# Fitting a nanobody to a patch of grease, acid and backbone

A surface that mixes oily side chains, acidic groups and exposed backbone makes conflicting demands on a binder. Covering the oily parts pays, but any polar group buried along the way loses its water and needs a new partner. Our target, a PD(D/E)XK endonuclease domain-containing protein from Bacillaceae, poses this problem for a nanobody. Every structure and outcome here is computed, so treat the effects on binding as educated guesses rather than measurements.

The target sequence, possibly one domain of the protein: MNRYNQFDAVKKVCEILKDCGFEVARVSNPNAESDITITFNDKKANVLVRHLEKDHAYKNSPRTYKIYKVEAFDTYEERNNGLKSIDFVIGYNFNDDCFACIPINEYKDKRSTVIHEKEDTRHEYYNSFIALEEFI

The starting nanobody: EVQLVESGGGLVQTGDSLRLSCAASGSTFGIQITAWFRQAPGKQRELVARVFSTGKTSYADFAKVRFTISRDTAKQTVYLQMSSLRPEDTAVYYCAVFTRRGSYWGQGTQVTVSS

Predicted starting complex, target first:
Amino acid sequence: MNRYNQFDAVKKVCEILKDCGFEVARVSNPNAESDITITFNDKKANVLVRHLEKDHAYKNSPRTYKIYKVEAFDTYEERNNGLKSIDFVIGYNFNDDCFACIPINEYKDKRSTVIHEKEDTRHEYYNSFIALEEFI
Amino acid sequence: EVQLVESGGGLVQTGDSLRLSCAASGSTFGIQITAWFRQAPGKQRELVARVFSTGKTSYADFAKVRFTISRDTAKQTVYLQMSSLRPEDTAVYYCAVFTRRGSYWGQGTQVTVSS
Repeated sequence: MNRYNQFDAVKKVCEILKDCGFEVARVSNPNAESDITITFNDKKANVLVRHLEKDHAYKNSPRTYKIYKVEAFDTYEERNNGLKSIDFVIGYNFNDDCFACIPINEYKDKRSTVIHEKEDTRHEYYNSFIALEEFI
Repeated sequence: EVQLVESGGGLVQTGDSLRLSCAASGSTFGIQITAWFRQAPGKQRELVARVFSTGKTSYADFAKVRFTISRDTAKQTVYLQMSSLRPEDTAVYYCAVFTRRGSYWGQGTQVTVSS
């Protein structure tokens, strides 16, 4: 079985965004911290793309929904830089064909965040671009 | 599977107004964006206006002042109110919806603006 690398995730997220009608471009600048730019009128959103990984801490849970995790930054220094230059983290899971679109503020005190398949009425990040729509 | 039917096109004079309607039927779950596009003879299709699932709207530069997109979720219908119409607005107008599984398009409605 072939593993999906970071470029595979970026490609897939771009396809999803384009299919949903967003204007998206890959970032070609090697010094940039973002992977994708999403444009809407005069606004831009800088996006970091990561894997949406199933959270093994819940694999034997009696819950009726899945739990995922997005590890966006390897170090707190990278997180701190990301807080200055990134607007969203988008995670994609190839096995489940699902994504999460997460505002960067979810990472202000942590390097990873937990995403529930089940809807969160105030912060619906799973398979949803509502947070992005509100930003742009 | 979403079916879209546009209506409201026709022949009008410069300065007139028209309201286009786009009625959606079938499963509308998962629609992220609904939009109006137009295509004049010999030209590429271009965005006119779009409305997001949240109700936020976006317009092409040429449409910002003269056109208004709106949505009636109870009727599953999206409207394009066009005012101060000009001959350059002559085109086939298309309604489209964008979902994770792809886009769905109507057949188009002709708008012709005479001088």

Numbering runs sequentially along each chain, with no antibody scheme. In the starting model, the binder's CDR1 meets target C20 and G21, where a helix gives way to a loop. CDR2 reaches from target F40 and N41 to the helix bearing I130 and E133, while CDR3 spans target I16, D19 and D97. Substitutions always refer to the binder, and each trial modifies the running best and is compared with it.

## CDR1 and CDR2 against the helices

Trial 1, I33Q/S53Y/R101F, is predicted to bind much more tightly. Binder I33 rests against target G21, whereas Q33 hydrogen bonds to the backbone of target C20, plausibly a good use of an amide at a helix end. Y53 trades the serine's hydrogen bond to target E133 for contact with I130. F101 only grazes target D19 and D97, replacing an arginine with no lasting contact. The credit cannot be divided, and all three substitutions enter the running best.

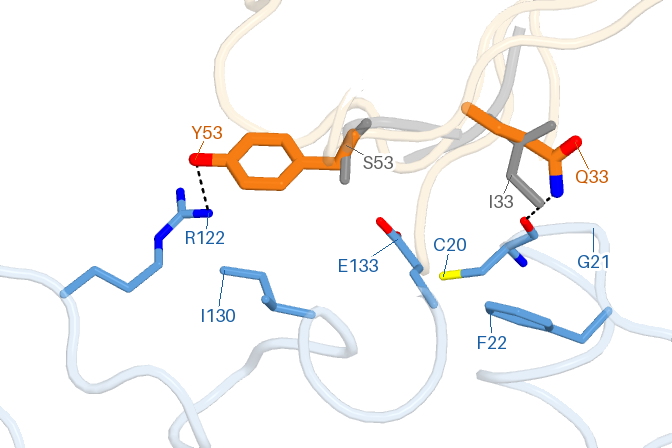
I33Q and S53Y near target C20, G21, I130 and E133, with old side chains in gray, new ones in orange and target residues in blue. Here and below, any dashes link polar atoms that lie close in one sampled model; a bond that most other predictions lack is treated as absent in the text.

Trial 2, F29D/Y53S/F101R, is predicted to bind more weakly and is dropped. Binder S53 recovers its hydrogen bond to target E133, and R101 forms a salt bridge with target D97. These exposed polar links may not repay the lost packing of Y53 on target I130 and of binder S58 on target F40. Position 29 stays off the target, though an aspartate there could disturb CDR1 itself.

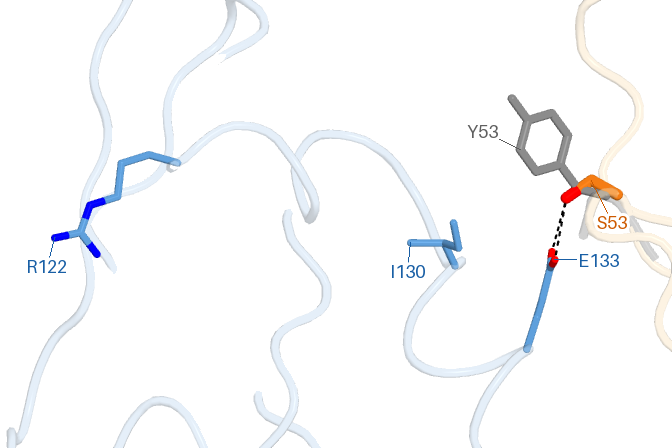
Y53S beside target I130 and E133.

Trial 3 brings Q32I/Y53E, and predicted binding is tighter. Binder Q32 touches target C20 and F129, while I32 lies against C20 and F22, a nonpolar pairing that should suit isoleucine. E53 keeps contact with target I130 but puts a negative charge near E133, and binder T54 loses its hydrogen bonds to that glutamate. Position 32 is thus the likelier source of the gain, although both substitutions are carried forward.

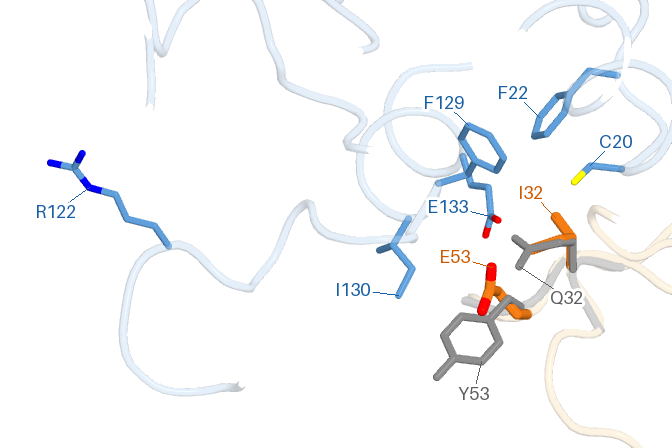
Q32I and Y53E among target C20, F22, I130 and E133.

In trial 4, I32V/S58T/S103M is predicted to be highly damaging. The model cannot place this variant reliably, so only the old contacts can guide us. Valine shortens the side chain covering target C20 and F22, threonine adds a branch where binder S58 meets target F40 and N41, and methionine adds bulk near target D19. Any could be responsible, and none is kept.

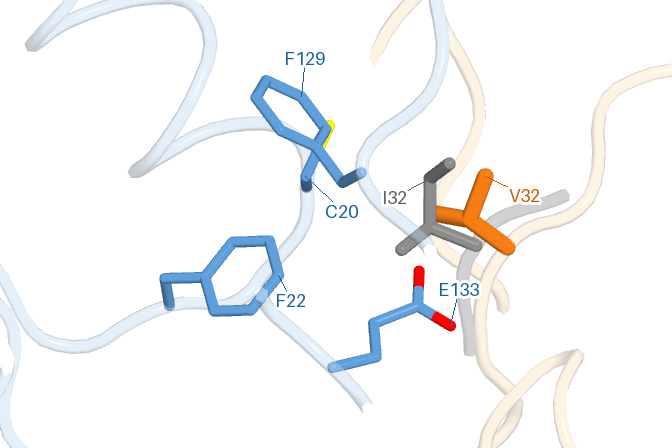
I32V laid onto the earlier design's pose, near target C20 and F22.

## CDR3 and CDR1 around target C20

Trial 5, R100S/G102Q, is predicted to bind far more weakly, with no trustworthy docking, and is set aside. Binder R100 lies along target I16 and F99, forms a salt bridge with D97 and hydrogen bonds to its backbone. Serine has neither the reach nor the charge for this. Replacing binder G102, on the fringe of target D19, may also restrict how CDR3 turns.

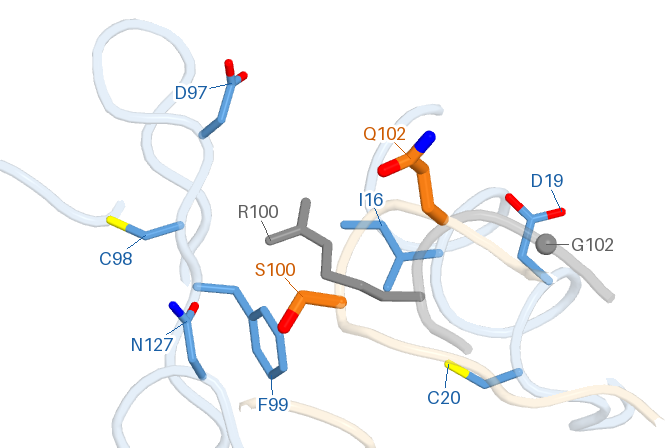
R100S and G102Q with target I16, D19, D97 and F99.

For trial 6, I32T/F98G/G102L, the prediction is much weaker binding and an uncertain complex. Binder I32 and F98 both cover target C20, and F98 also covers G21. Threonine makes one position smaller and more polar, while glycine removes the other's ring, probably stripping nonpolar cover from the site. Leucine at binder 102 may also strain the loop. The running best stands.

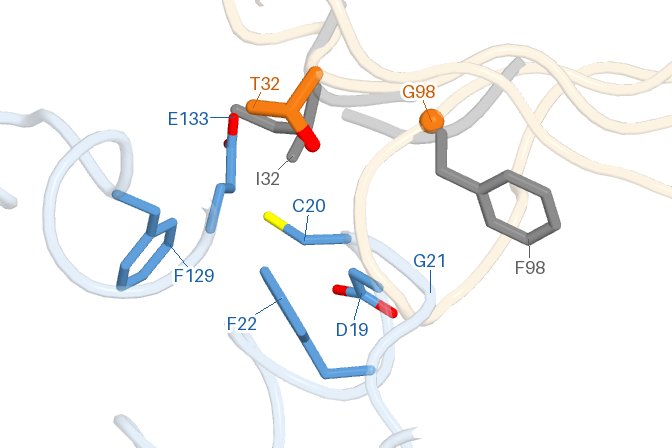
I32T and F98G laid onto the earlier design's pose, around target C20, G21 and F22.

Trial 7, F29S/I32Q, is predicted to be strongly damaging and is discarded. Binder Q32 returns to target C20 and F129, giving up F22, which fits a preference for isoleucine here. Yet the loss is larger than the gain in trial 3. Binder position 29 makes no lasting target contact in either form, so any contribution from it would be indirect, perhaps through the shape of CDR1.

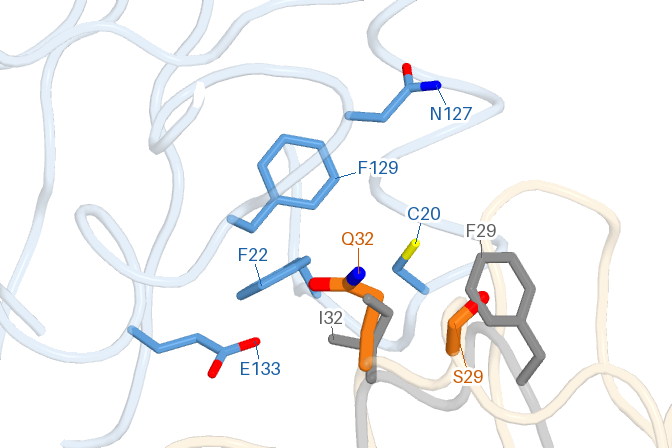
I32Q and F29S with target C20, F22 and F129.

## The span from target G21 to F40

With R50Q/Y59F, trial 8 is predicted to bind much more weakly, and its placement is unreliable. Binder R50 hydrogen bonds to the backbone of target G21 while leaning on F40, a span that the shorter glutamine may not manage. Binder Y59 has no persistent target contact, but its lost hydroxyl cannot be ruled out. Neither substitution is retained.

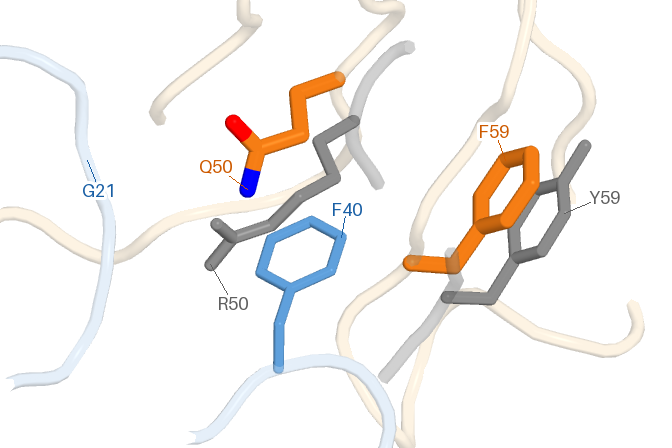
R50Q and Y59F with target G21 and F40.

Trial 9, S58M/F101Y, is predicted to be advantageous. Binder S58 touches target F40 and hydrogen bonds to N41. M58 gives up that bond but lies against F40, N41 and I136, as suits a long, flexible, nonpolar side chain. Nearby, binder R50 and F52 leave target F40, F52 gains I136, and T54 regains its hydrogen bonds to E133. Y101, like the phenylalanine, merely skims target D19 and D97, so methionine is the more plausible driver. Both join the running best.

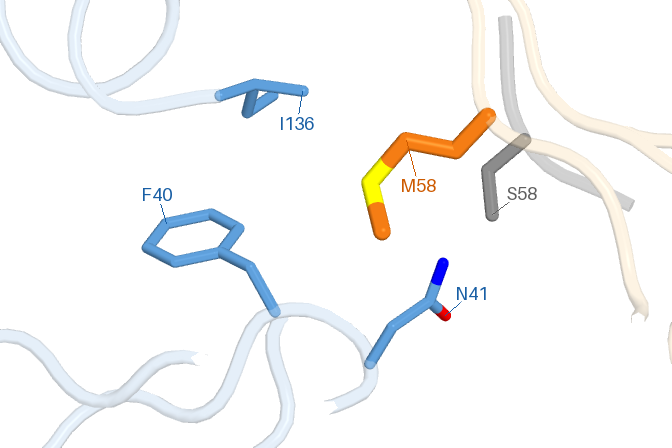
S58M beside target F40, N41 and I136.

Trial 10, Q33I/M58S/T99S, is predicted to bind far more weakly and goes no further. Binder I33 touches target C20 but cannot reproduce the glutamine's hydrogen bonds to the C20 and G21 backbone. S58 falls out of contact, and S99 loses the main-chain hydrogen bond between binder T99 and target C20. The nanobody settles differently, with I32 exchanging target F22 for F129, perhaps because several supports go at once.

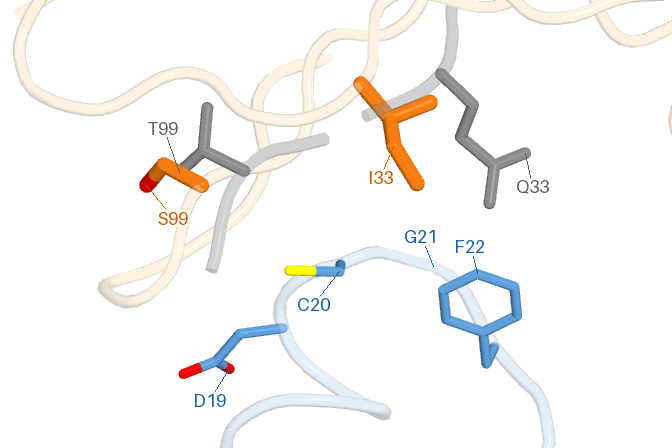
Q33I and T99S near target D19, C20 and G21.

## The CDR3 face and the flanks of CDR2

In trial 11, Y59F/G102D is predicted to be very damaging, leaving no credible arrangement, and is dropped. Binder Y59 only brushes target N41, and G102 only brushes target D19, so direct contacts explain little. An aspartate could repel D19 or bend CDR3 unfavorably. Both positions have changed in earlier losses, but never alone.

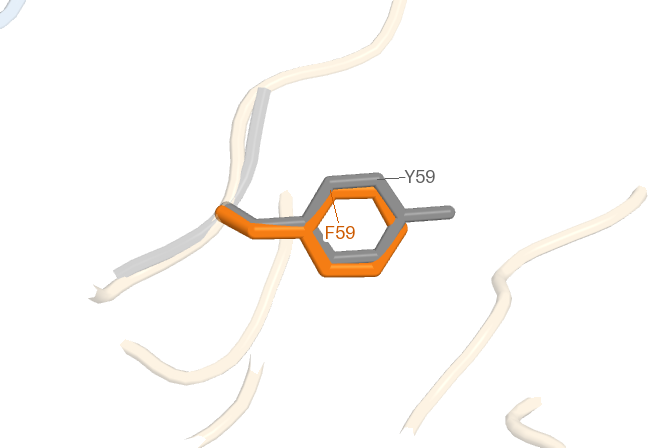
Y59F laid onto the earlier design's pose, with no target residue close enough to draw.

Trial 12, F98E/T99W/Y101I, is also predicted to bind much more weakly, without a dependable complex. Glutamate puts a charge where the ring of binder F98 covers target C20 and G21, close to acidic D19. Tryptophan may crowd the main-chain bond from binder 99 to target C20, while Y101I alters only a glancing contact. The running best is unchanged.

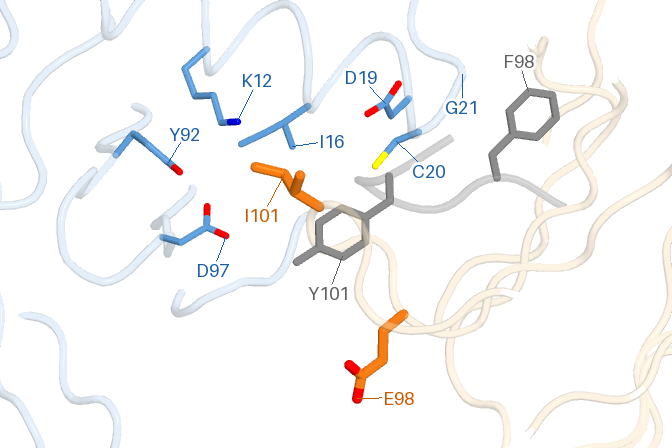
Y101I and F98E with target D19, C20, G21 and D97.

Trial 13 makes K56T/F98H/R100G, and predicted binding falls sharply. Binder G100 loses the arginine's hold on target I16 and D97. H98 touches target D19 and C20 instead of C20 and G21, and position 56 moves from target I136 to F40. In this rearranged complex, binder Q33 loses its backbone partners and I32 leaves target F22. New contacts, including one from the backbone of binder F29 to target R122, apparently do not compensate, and the variant is set aside.

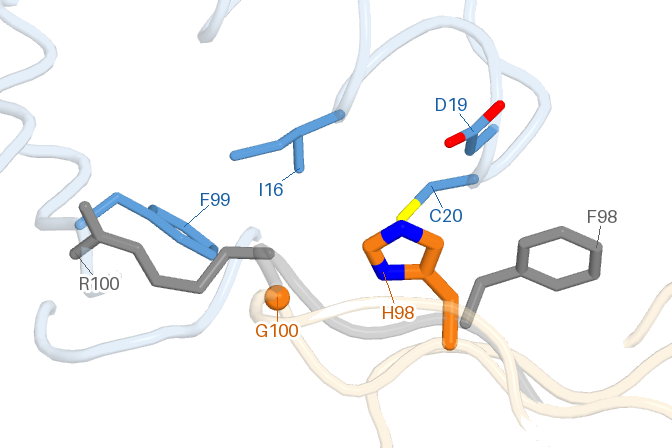
R100G and F98H near target I16, D19 and C20, with the old binder laid onto the new pose.

Trial 14, F52W/K56I, is predicted to bind more weakly and is not kept. Binder W52 touches the same target residues as the phenylalanine, F22, E133 and I136, so its larger ring finds no new partner. Binder K56 rests along target I136, whereas I56 scarcely reaches I136 or E133. The lysine's length, or its charge near an acidic helix, may be missed.

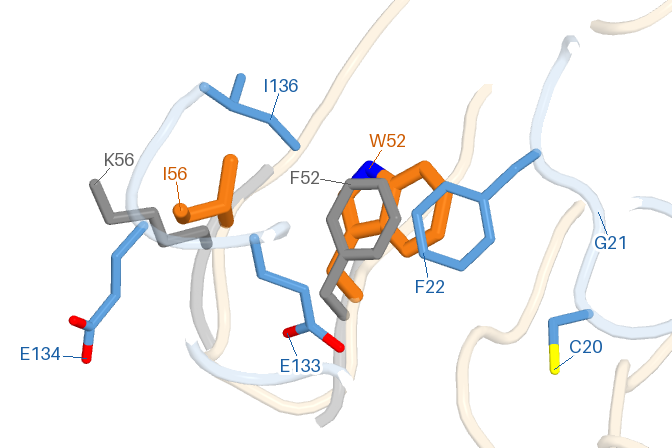
F52W and K56I with target F22, E133 and I136.

For trial 15, T57W/T99F/R100Y, the model predicts much weaker binding and offers no firm placement. Tyrosine might cover target I16, but it cannot replace the salt bridge from binder R100 to target D97. A ring at binder 99 may again disturb the main-chain bond to target C20, while binder T57 has no regular contact to lose. The running best stays.

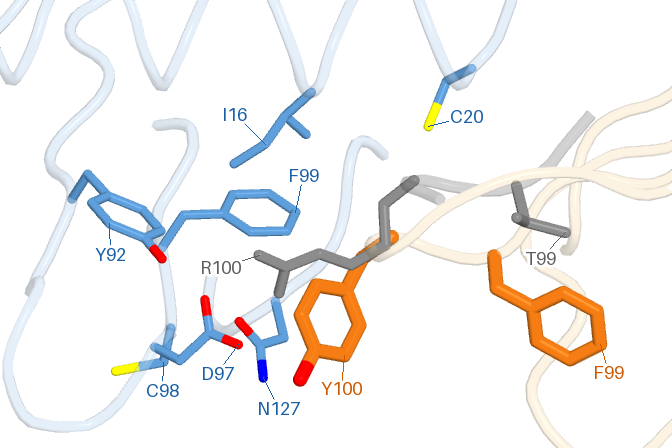
R100Y and T99F near target I16, C20 and D97.

Trial 16, F52V/T57V/Y101F, is predicted to be severely damaging, with the docking unresolved, and is discarded. Valine is probably too small to span target F22, E133 and I136 as binder F52 does. That makes it the leading suspect, since binder 57 lies off the interface and F101 appears in earlier running bests.

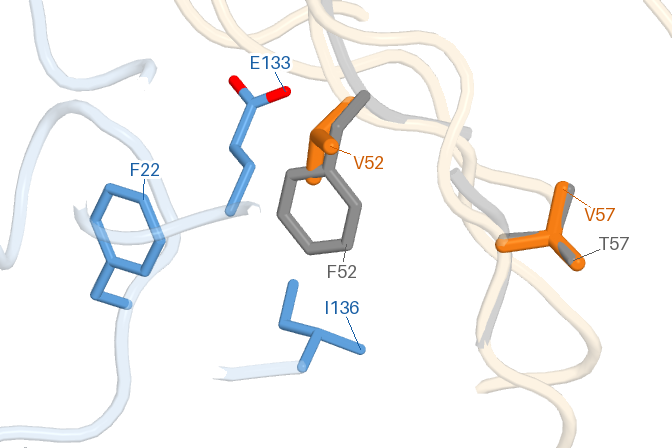
F52V and T57V laid onto the earlier design's pose, with target F22, E133 and I136.

Trial 17, T54Y/F98M, is predicted to bind far more weakly, and the model settles on no convincing complex. Binder T54 nestles against target I130 and E133, bonding to the glutamate through both side chain and backbone, a fit that tyrosine probably cannot copy. Methionine keeps binder 98 nonpolar but lacks a flat face for target C20 and G21. Neither is carried forward.

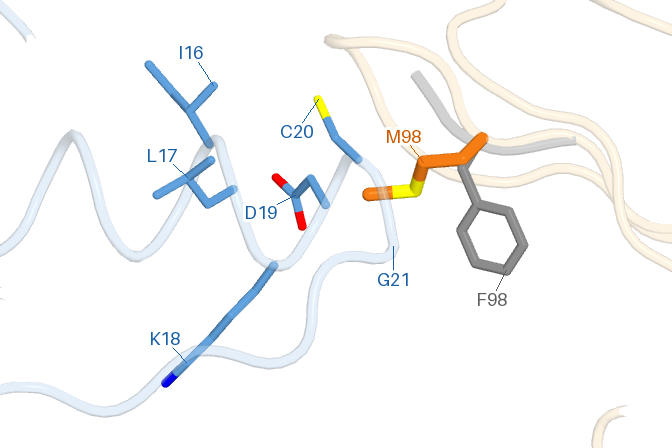
F98M laid onto the earlier design's pose, near target D19, C20 and G21.

## What this target wants

The overall best comes from trial 9 and differs from the start by Q32I/I33Q/S53E/S58M/R101Y. It is predicted to bind much more tightly than the starting nanobody, with moderate confidence in its modelled interface.

Its sequence: EVQLVESGGGLVQTGDSLRLSCAASGSTFGIIQTAWFRQAPGKQRELVARVFETGKTMYADFAKVRFTISRDTAKQTVYLQMSSLRPEDTAVYYCAVFTRYGSYWGQGTQVTVSS

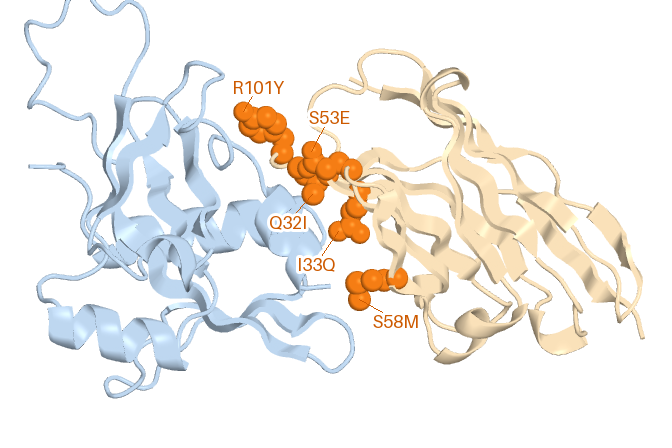
The whole final complex, with the target in pale blue, the binder in pale orange and side chains that differ from the start as orange spheres.

No trial changes a single residue, so each preference is an inference. Around target C20, G21 and F22, the predictions favor nonpolar cover from binder I32 and F98, together with hydrogen bonds to the target backbone from the side chains of Q33 and R50 and the main chain of T99.

On either side, they favor long side chains: binder R100 to cross target I16 and pair with D97, and M58 to reach target F40 and I136. Near target E133 and I136, they favor a phenyl ring at binder 52, a small hydroxyl-bearing residue at 54 and lysine at 56. Binder E53 and Y101 are less persuasive, since one sits beside a like charge and the other hardly meets the target.

The predictions argue against shrinking binder 32, 50, 52 or 100, replacing the ring at 98, adding bulk at 54 or 99, or giving up the glycine at 102. Binder F29 and Y59 also deserve caution, because every variant that alters them is predicted to bind more weakly despite their minimal contact with the target.